Researcher: The target is small ribosomal subunit protein bS6 from a Clostridiales bacterium.

Target sequence: MAAYESVFILRPDLDREGVDKTCERIVDVVTRSGGSVLSVEKVGLRRLAYEIEHFSDGFYVILNYEGEPSATRELERFFKINDEVIRYLIVKREVPFEKPQTRRTKASAEEAAGDGGTGSGGTGDTTEDGRSAPAAGSGDLPSGAEAGPPGE

Starting binder sequence: QLEEARREFERVLKEAEAYARKTGDNRFLSAARLMYLSLEDGIPEDLEKATRFIRRRIRRGGPRPSAEAILDEFDAQQ

Co-folded model of the target and the binder:
């Protein structure tokens, strides 16, 4: 299992719902293939330096995921046949992915002056079950998490 | 000439990868990859400008607030 980054550009004529739906389909490709999506950053609509498929703009997205090579192959297949994606790149990550928010906050980093990573066997379990995705929208944005959207 | 500009940009992507490993921050690298996607089939001059931008920023060091902000900075220089 390895971590990957995919950067891709979506057609500019998608509205916000279309962007979101396309990103959900991309996430589904990864998860159906046994991978895990670590983050999706919707950078936004930007002008292209040259026309791509007759478009002068594109919606830029950064995806981070992990999985076996088969997940990457399925994602690449999806990108190649899906008309919403006008450019893509998938690369194995060089930097370990850190979850967008530090659930541990800066205080955790400070406390971990020694990097409390020793044996924290209980670490992963201390969360109430690692319900990283409760059903439903209640988990879609733990708004109070302040975990932070990218960019902060 | 386009191929040479692409090859040079790919080299700077490797430099950006090393920078990301050193700093622990992948956001600059993500922005550089998006620049490549938006420029790779364009004109070589645009790739060369992006290569120089990335190299300067790697040499300067320092974090950036987001991939979007890095892209905005590059666009402002065009």

Modeller: All structures and binding effects here are computed, and would need confirming by experiment.

Researcher: Does the D41I variant enhance binding to the target?

Modeller: No, predicted binding is about the same, so the starting design remains the parent. The binder's loop residue Asp41 forms a salt bridge with target Arg87 and a backbone hydrogen bond to Tyr50. Isoleucine trades these for nonpolar contact with Tyr50 and Ile52. As the pose shifts, binder Asp46 gains a hydrogen bond to target Tyr50 while helix 1 lets go of target Glu94, so gains and losses may cancel.

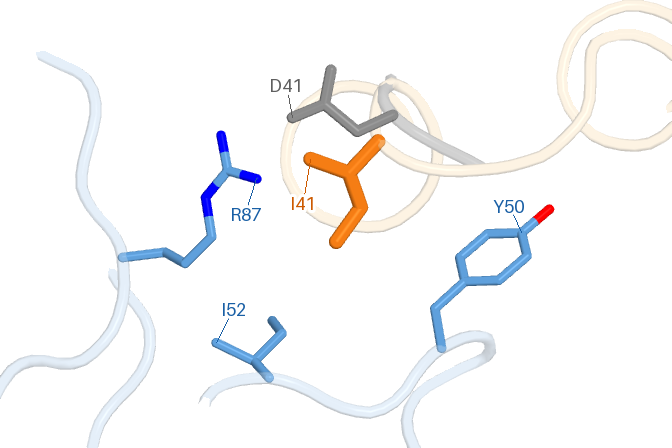
D41I near target Tyr50, Ile52 and Arg87, with the old side chain gray, the new one orange and target residues blue. Throughout, dashed lines are the polar contacts of just the one model drawn; the text follows the consensus of the predictions, so the two can differ.

Researcher: What happens to binding in the S38L/D41S/D46R variant?

Modeller: It likely drops sharply, and no reliable complex is predicted. Binder Ser38 in helix 2 skims target Ile9, Tyr50 and Tyr60, and leucine may be too large there. Ser41 also gives up the charge that pairs with target Arg87, while position 46 in helix 3 reverses charge beside target Ala49. Any of these could contribute.

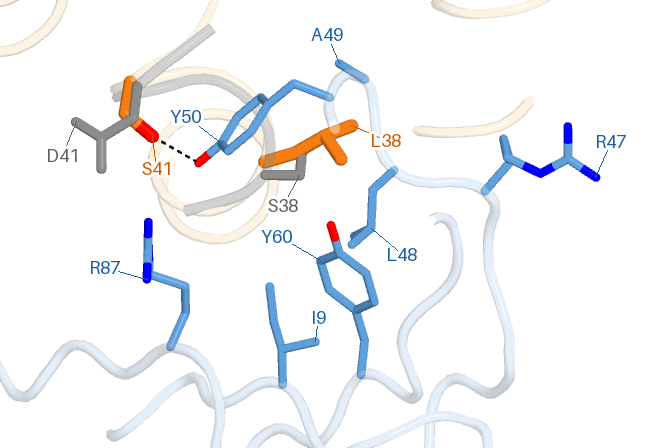
S38L and D41S near target Ile9, Tyr50, Tyr60 and Arg87.

Researcher: Should S38A/E40F be considered a gain-of-binding variant?

Modeller: Yes, it gains predicted binding and becomes the parent. In helix 2, Ala38 keeps light contact with target Ile9, Tyr50 and Tyr60. Position 40 exchanges a salt bridge with target Arg87 for a phenyl ring against Ala147, and the shifted pose brings binder Leu37 onto target Phe8. A more nonpolar surface may suit this patch, though the two effects cannot be separated.

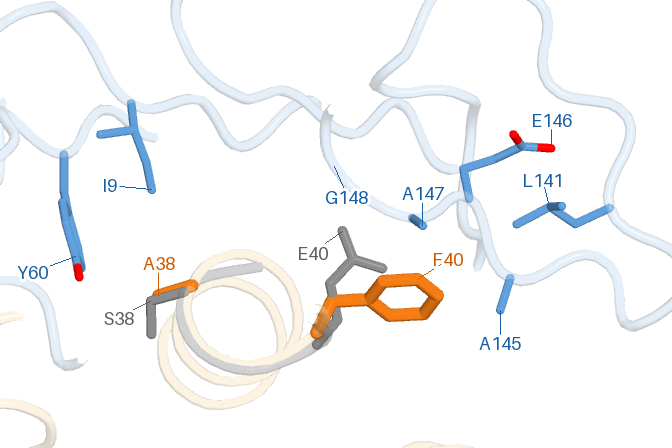
S38A and E40F near target Ile9, Tyr60, Leu141 and Ala147.

Researcher: Does E10Y/D41P/E68R hurt binding?

Modeller: Yes, the prediction is much worse, with no dependable pose. Binder Glu10 in helix 1 has no regular partner in the parent. Proline at 41 removes the salt bridge to target Arg87 and constrains the loop. Binder Glu68 in helix 4 rests against target Val43, and arginine there might be repelled by nearby Arg46.

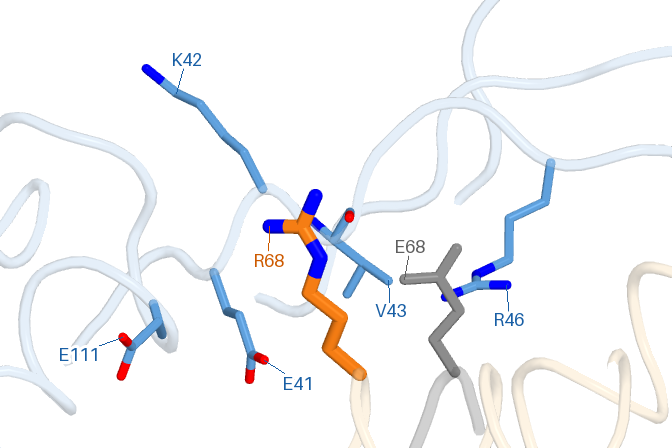
E68R near target Glu41, Lys42, Val43 and Arg46.

Researcher: Would E17S/L34K/D75E make a stronger or weaker binder?

Modeller: Much weaker, by prediction, with no convincing placement. Binder Leu34 in helix 2 sits against target Val7, Tyr60 and Ile62, where burying a lysine's charge is probably costly. The other substitutions look milder: E17S removes a helix 1 acid near target Glu94, and D75E lengthens a helix 4 acid paired with target Arg46.

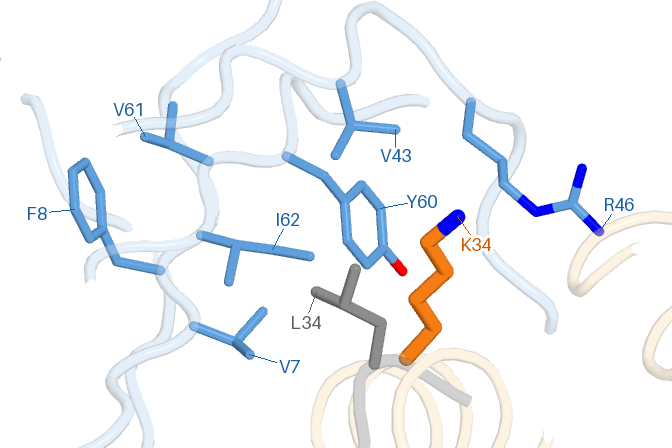
L34K near target Val7, Tyr60 and Ile62.

Researcher: Is the L29M/L34Q/D46N variant going to bind worse?

Modeller: Yes, it is expected to bind far worse, and its pose is unresolved. Binder Leu29 in helix 2 has no lasting target contact, and binder Asp46 only grazes target Ala49. That leaves L34Q as the main suspect: even an uncharged polar group may suit the Val7, Tyr60 and Ile62 patch poorly.

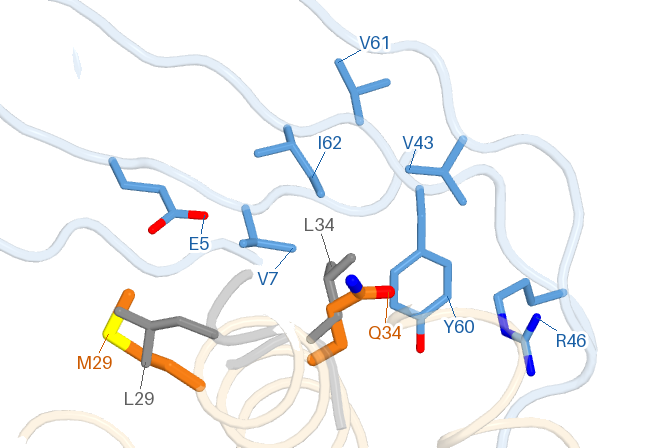
L34Q and L29M with target Glu5, Val7, Tyr60 and Ile62.

Researcher: Does R27Y/R33K/F40V enhance binding?

Modeller: No, it greatly reduces predicted binding. All three lie in helix 2. Tyr27 reaches target Pro100, where arginine had no stable partner. Lys33 keeps the salt bridge to target Glu5 and contact with Val7 and Val91, but lies near the like-charged Arg93. Val40 loses target Ala147, and binder Leu37 slips off target Phe8. Losing the ring may matter, but no substitution is isolated.

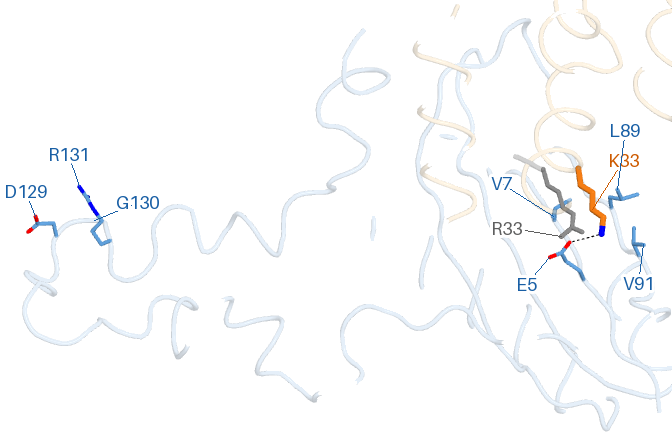
R33K near target Glu5, Val7, Leu89 and Val91.

Researcher: What happens to binding with S30D/A67L?

Modeller: It likely falls a long way. Binder Ser30 in helix 2 hydrogen-bonds to target Glu5, and aspartate replaces that bond with facing negative charges. In helix 4, Leu67 adds bulk yet contacts target Glu41 and Ile62 only lightly, as alanine did. The pose moves, separating binder Glu68 from target Val43 and binder Leu71 from target Tyr60. Repulsion and crowding are both plausible.

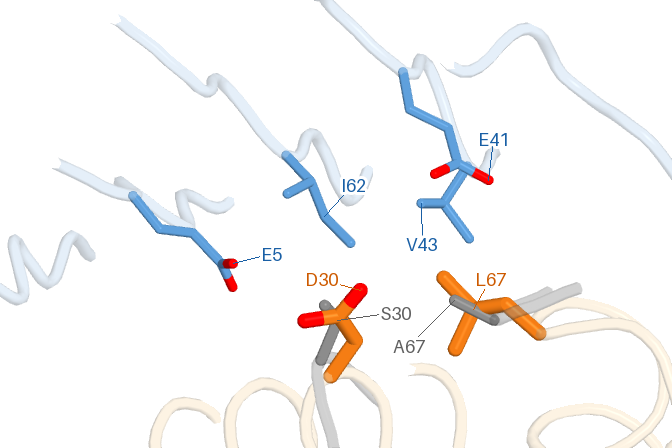
S30D and A67L near target Glu5, Glu41, Val43 and Ile62.

Researcher: Is N26H/R33M/L34Q a gain-of-binding variant?

Modeller: No, it loses predicted binding heavily and has no trustworthy pose. These are all helix 2 positions. Binder Asn26 only brushes target Val95, but Met33 cannot form arginine's salt bridge with target Glu5, and Gln34 again puts a polar group on the hydrophobic patch. The last two probably undermine the centre of the interface.

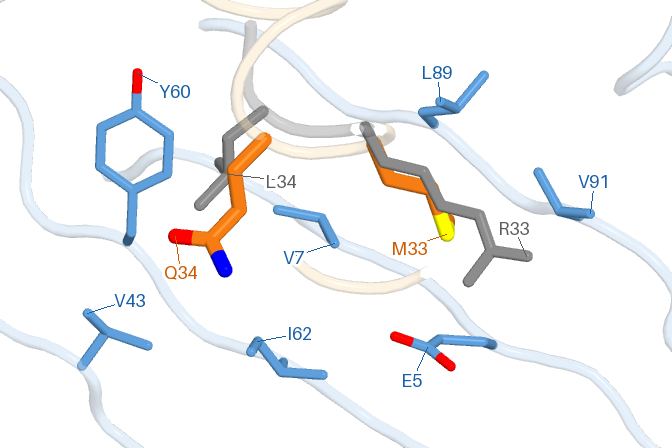
R33M and L34Q near target Glu5, Val7, Tyr60 and Ile62.

Researcher: Does R27D hurt binding?

Modeller: No, it is predicted to help greatly, and this variant becomes the parent. Binder Arg27 has no consistent partner, whereas aspartate touches target Pro100 in a shifted pose. It also sits near the like-charged target Glu41, and binder Arg33 approaches target Arg93, so the contacts do not explain the gain. The target's basic stretch just after Pro100 might prefer an acidic neighbour.

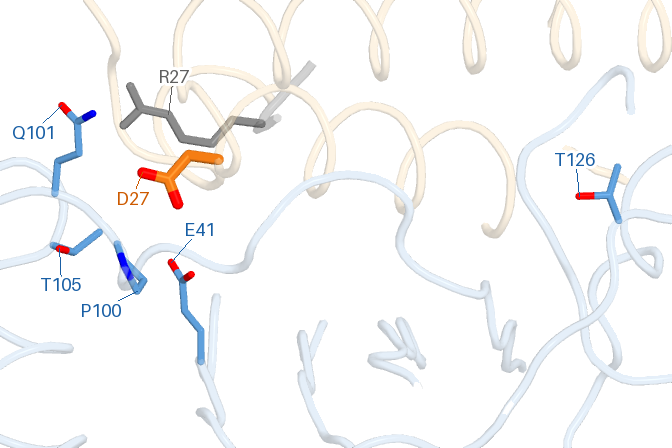
R27D near target Glu41, Pro100 and Gln101.

Researcher: With A20E/L29I/L39Q, would you call the binder stronger or weaker?

Modeller: Far weaker in the prediction, which cannot place it with confidence. Binder Ala20 in helix 1 and Leu29 lightly touch target Val95, and binder Leu39 in helix 2 skims target Ala49 and Tyr50. Such faint contacts explain little. Putting polar groups at 20 and 39 may disturb the binder's own packing.

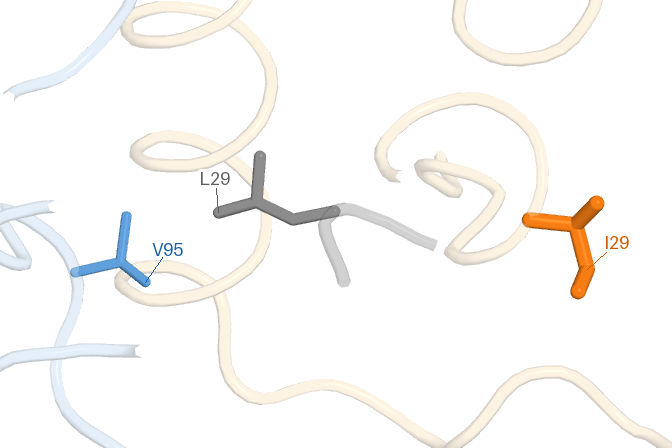
L29I near target Val95, with the variant laid onto the parent's pose.

Researcher: Is the L29T variant going to bind worse?

Modeller: No, about equally by prediction, and the parent stays. Threonine gives up leucine's faint contact with target Val95, suggesting that this contact contributes little.

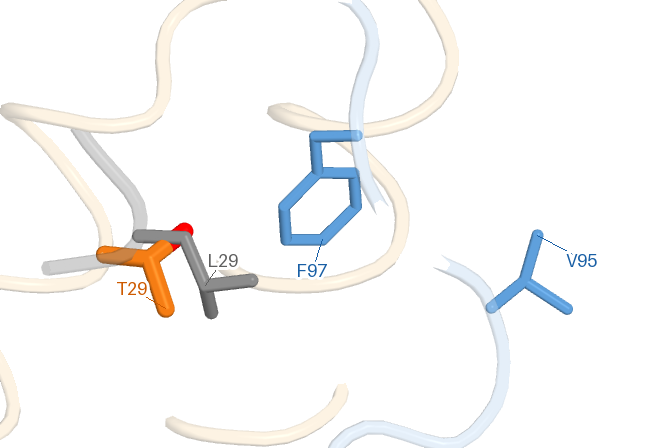
L29T near target Val95 and Phe97.

Researcher: Does N26V/P65M/A67P enhance binding?

Modeller: Yes, it enhances predicted binding and is the new parent. Binder Asn26 now hydrogen-bonds to target Arg93 and the Pro96 backbone; valine instead nestles against Val95 and Arg103. Loop residue Met65 loses proline's slight contact with target Arg104, while Pro67 fits more closely than alanine against target Glu41 and Ile62. In the shifted pose, binder Asp27 forms salt bridges with target Arg103 and Arg104. Packing and charge pairing may both help, with no single substitution able to claim the gain.

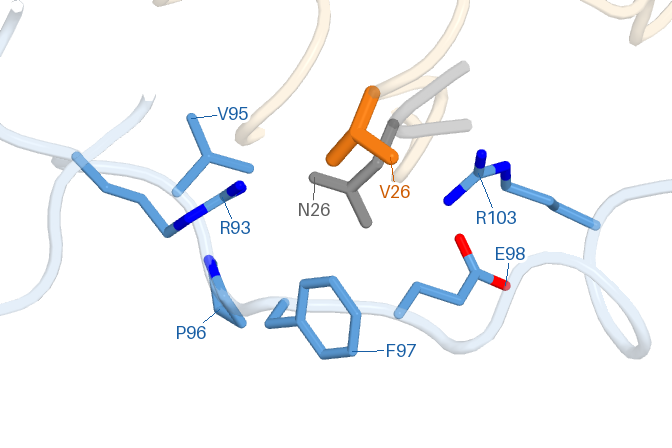
N26V near target Arg93, Val95, Pro96 and Arg103.

Researcher: What happens to binding in V26A/L29F?

Modeller: It likely goes down steeply. Ala26 loses valine's contacts with target Val95 and Arg103, only grazing Arg93, and Phe29 finds no regular partner. Since position 29 tolerated threonine, the smaller residue at 26 is a reasonable suspect, although a bulky ring at 29 could also be disruptive.

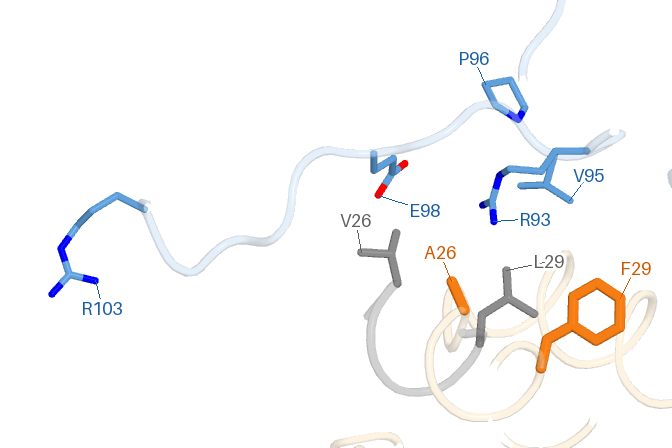
V26A and L29F near target Arg93, Val95 and Arg103.

Researcher: Should F40L/D41P count as a gain-of-binding variant?

Modeller: No, it loses predicted binding. In this parent, binder Phe40 lies against target Leu141 and Pro142; leucine leaves them and makes a backbone hydrogen bond to Arg87. Pro41 loses both the Arg87 salt bridge and the hydrogen bond to target Tyr50, and binder Ala38 loses its own bond to Tyr50. New bonds from helix 1 to the target's Glu94 backbone apparently do not compensate.

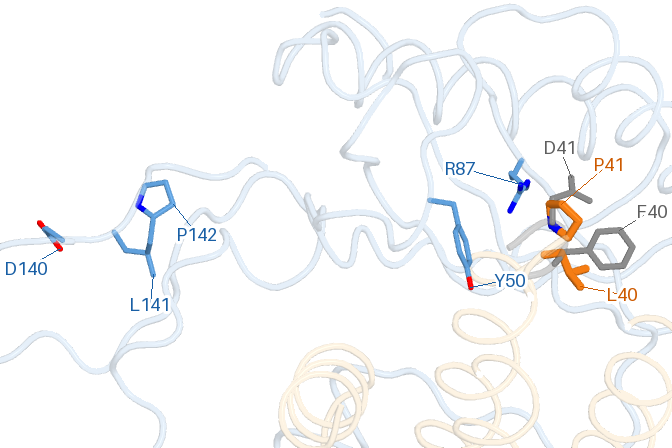
F40L and D41P near target Tyr50, Arg87, Leu141 and Pro142.

Researcher: Does L37Y/F40Y hurt binding?

Modeller: Yes, badly according to the prediction, which finds no credible pose. Binder Leu37 in helix 2 is surrounded by target Val7, Phe8, Ile9, Arg87 and Tyr88, probably leaving little room for tyrosine. F40Y also adds a hydroxyl to the ring beside target Leu141 and Pro142.

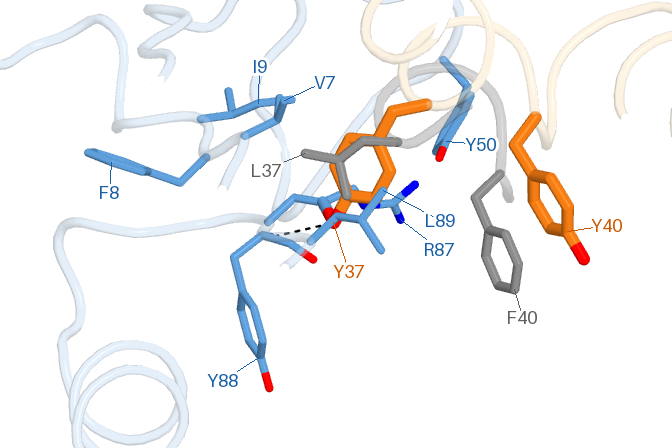
L37Y and F40Y near target Val7, Phe8, Ile9, Arg87 and Tyr88.

Researcher: Would F40Y alone make a stronger or weaker binder?

Modeller: Neither; predicted binding is comparable, and the parent is kept. Tyr40 leaves target Leu141 and Pro142 and just brushes Tyr50, so those particular contacts seem dispensable. This points to L37Y as the main cause of the previous loss.

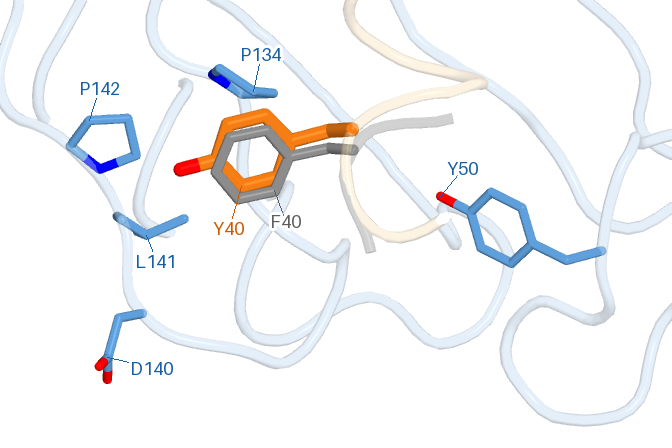
F40Y near target Tyr50, Leu141 and Pro142.

Researcher: Which design comes out best overall?

Modeller: The one combining S38A/E40F, R27D and N26V/P65M/A67P. It is predicted to bind far better than the starting design, with a confidently modelled interface.

Final binder sequence: QLEEARREFERVLKEAEAYARKTGDVDFLSAARLMYLALFDGIPEDLEKATRFIRRRIRRGGPRMSPEAILDEFDAQQ

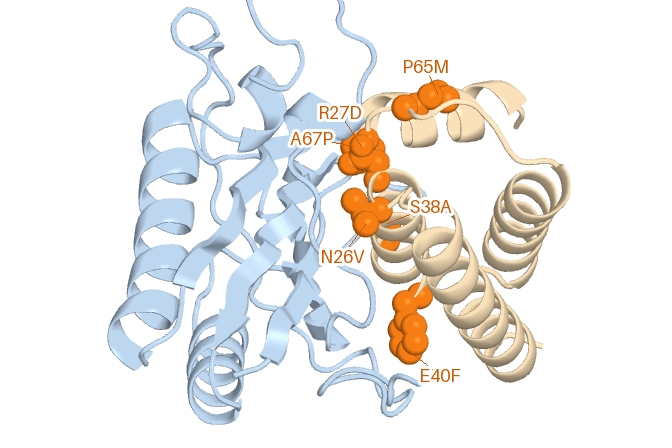
The final complex, with the target pale blue, the binder pale orange and side chains that differ from the start as orange spheres.

Researcher: What does this target want from a binder?

Modeller: The predictions favor a helix that lays leucines at 34 and 37 on the target's strands, around Val7, Ile9, Tyr60 and Ile62. Beside them, binder Ser30 and Arg33 give target Glu5 a hydrogen bond and a positive charge. At one end, they favor an acid at 27 near target Arg103 and Arg104, with valine at 26. At the other, they favor a small residue at 38 and an aromatic at 40, while 41 accepts aspartate or isoleucine. Helix 4 contributes compact Pro67 and Leu71, with Asp72 and Asp75 pairing with target Arg46, though none of these is tested alone.

The predictions argue against polar residues at 34, a large ring at 37, an acid at 30, an uncharged residue at 33 and proline at 41. Those warnings are inferences, since each comes from variants with several substitutions.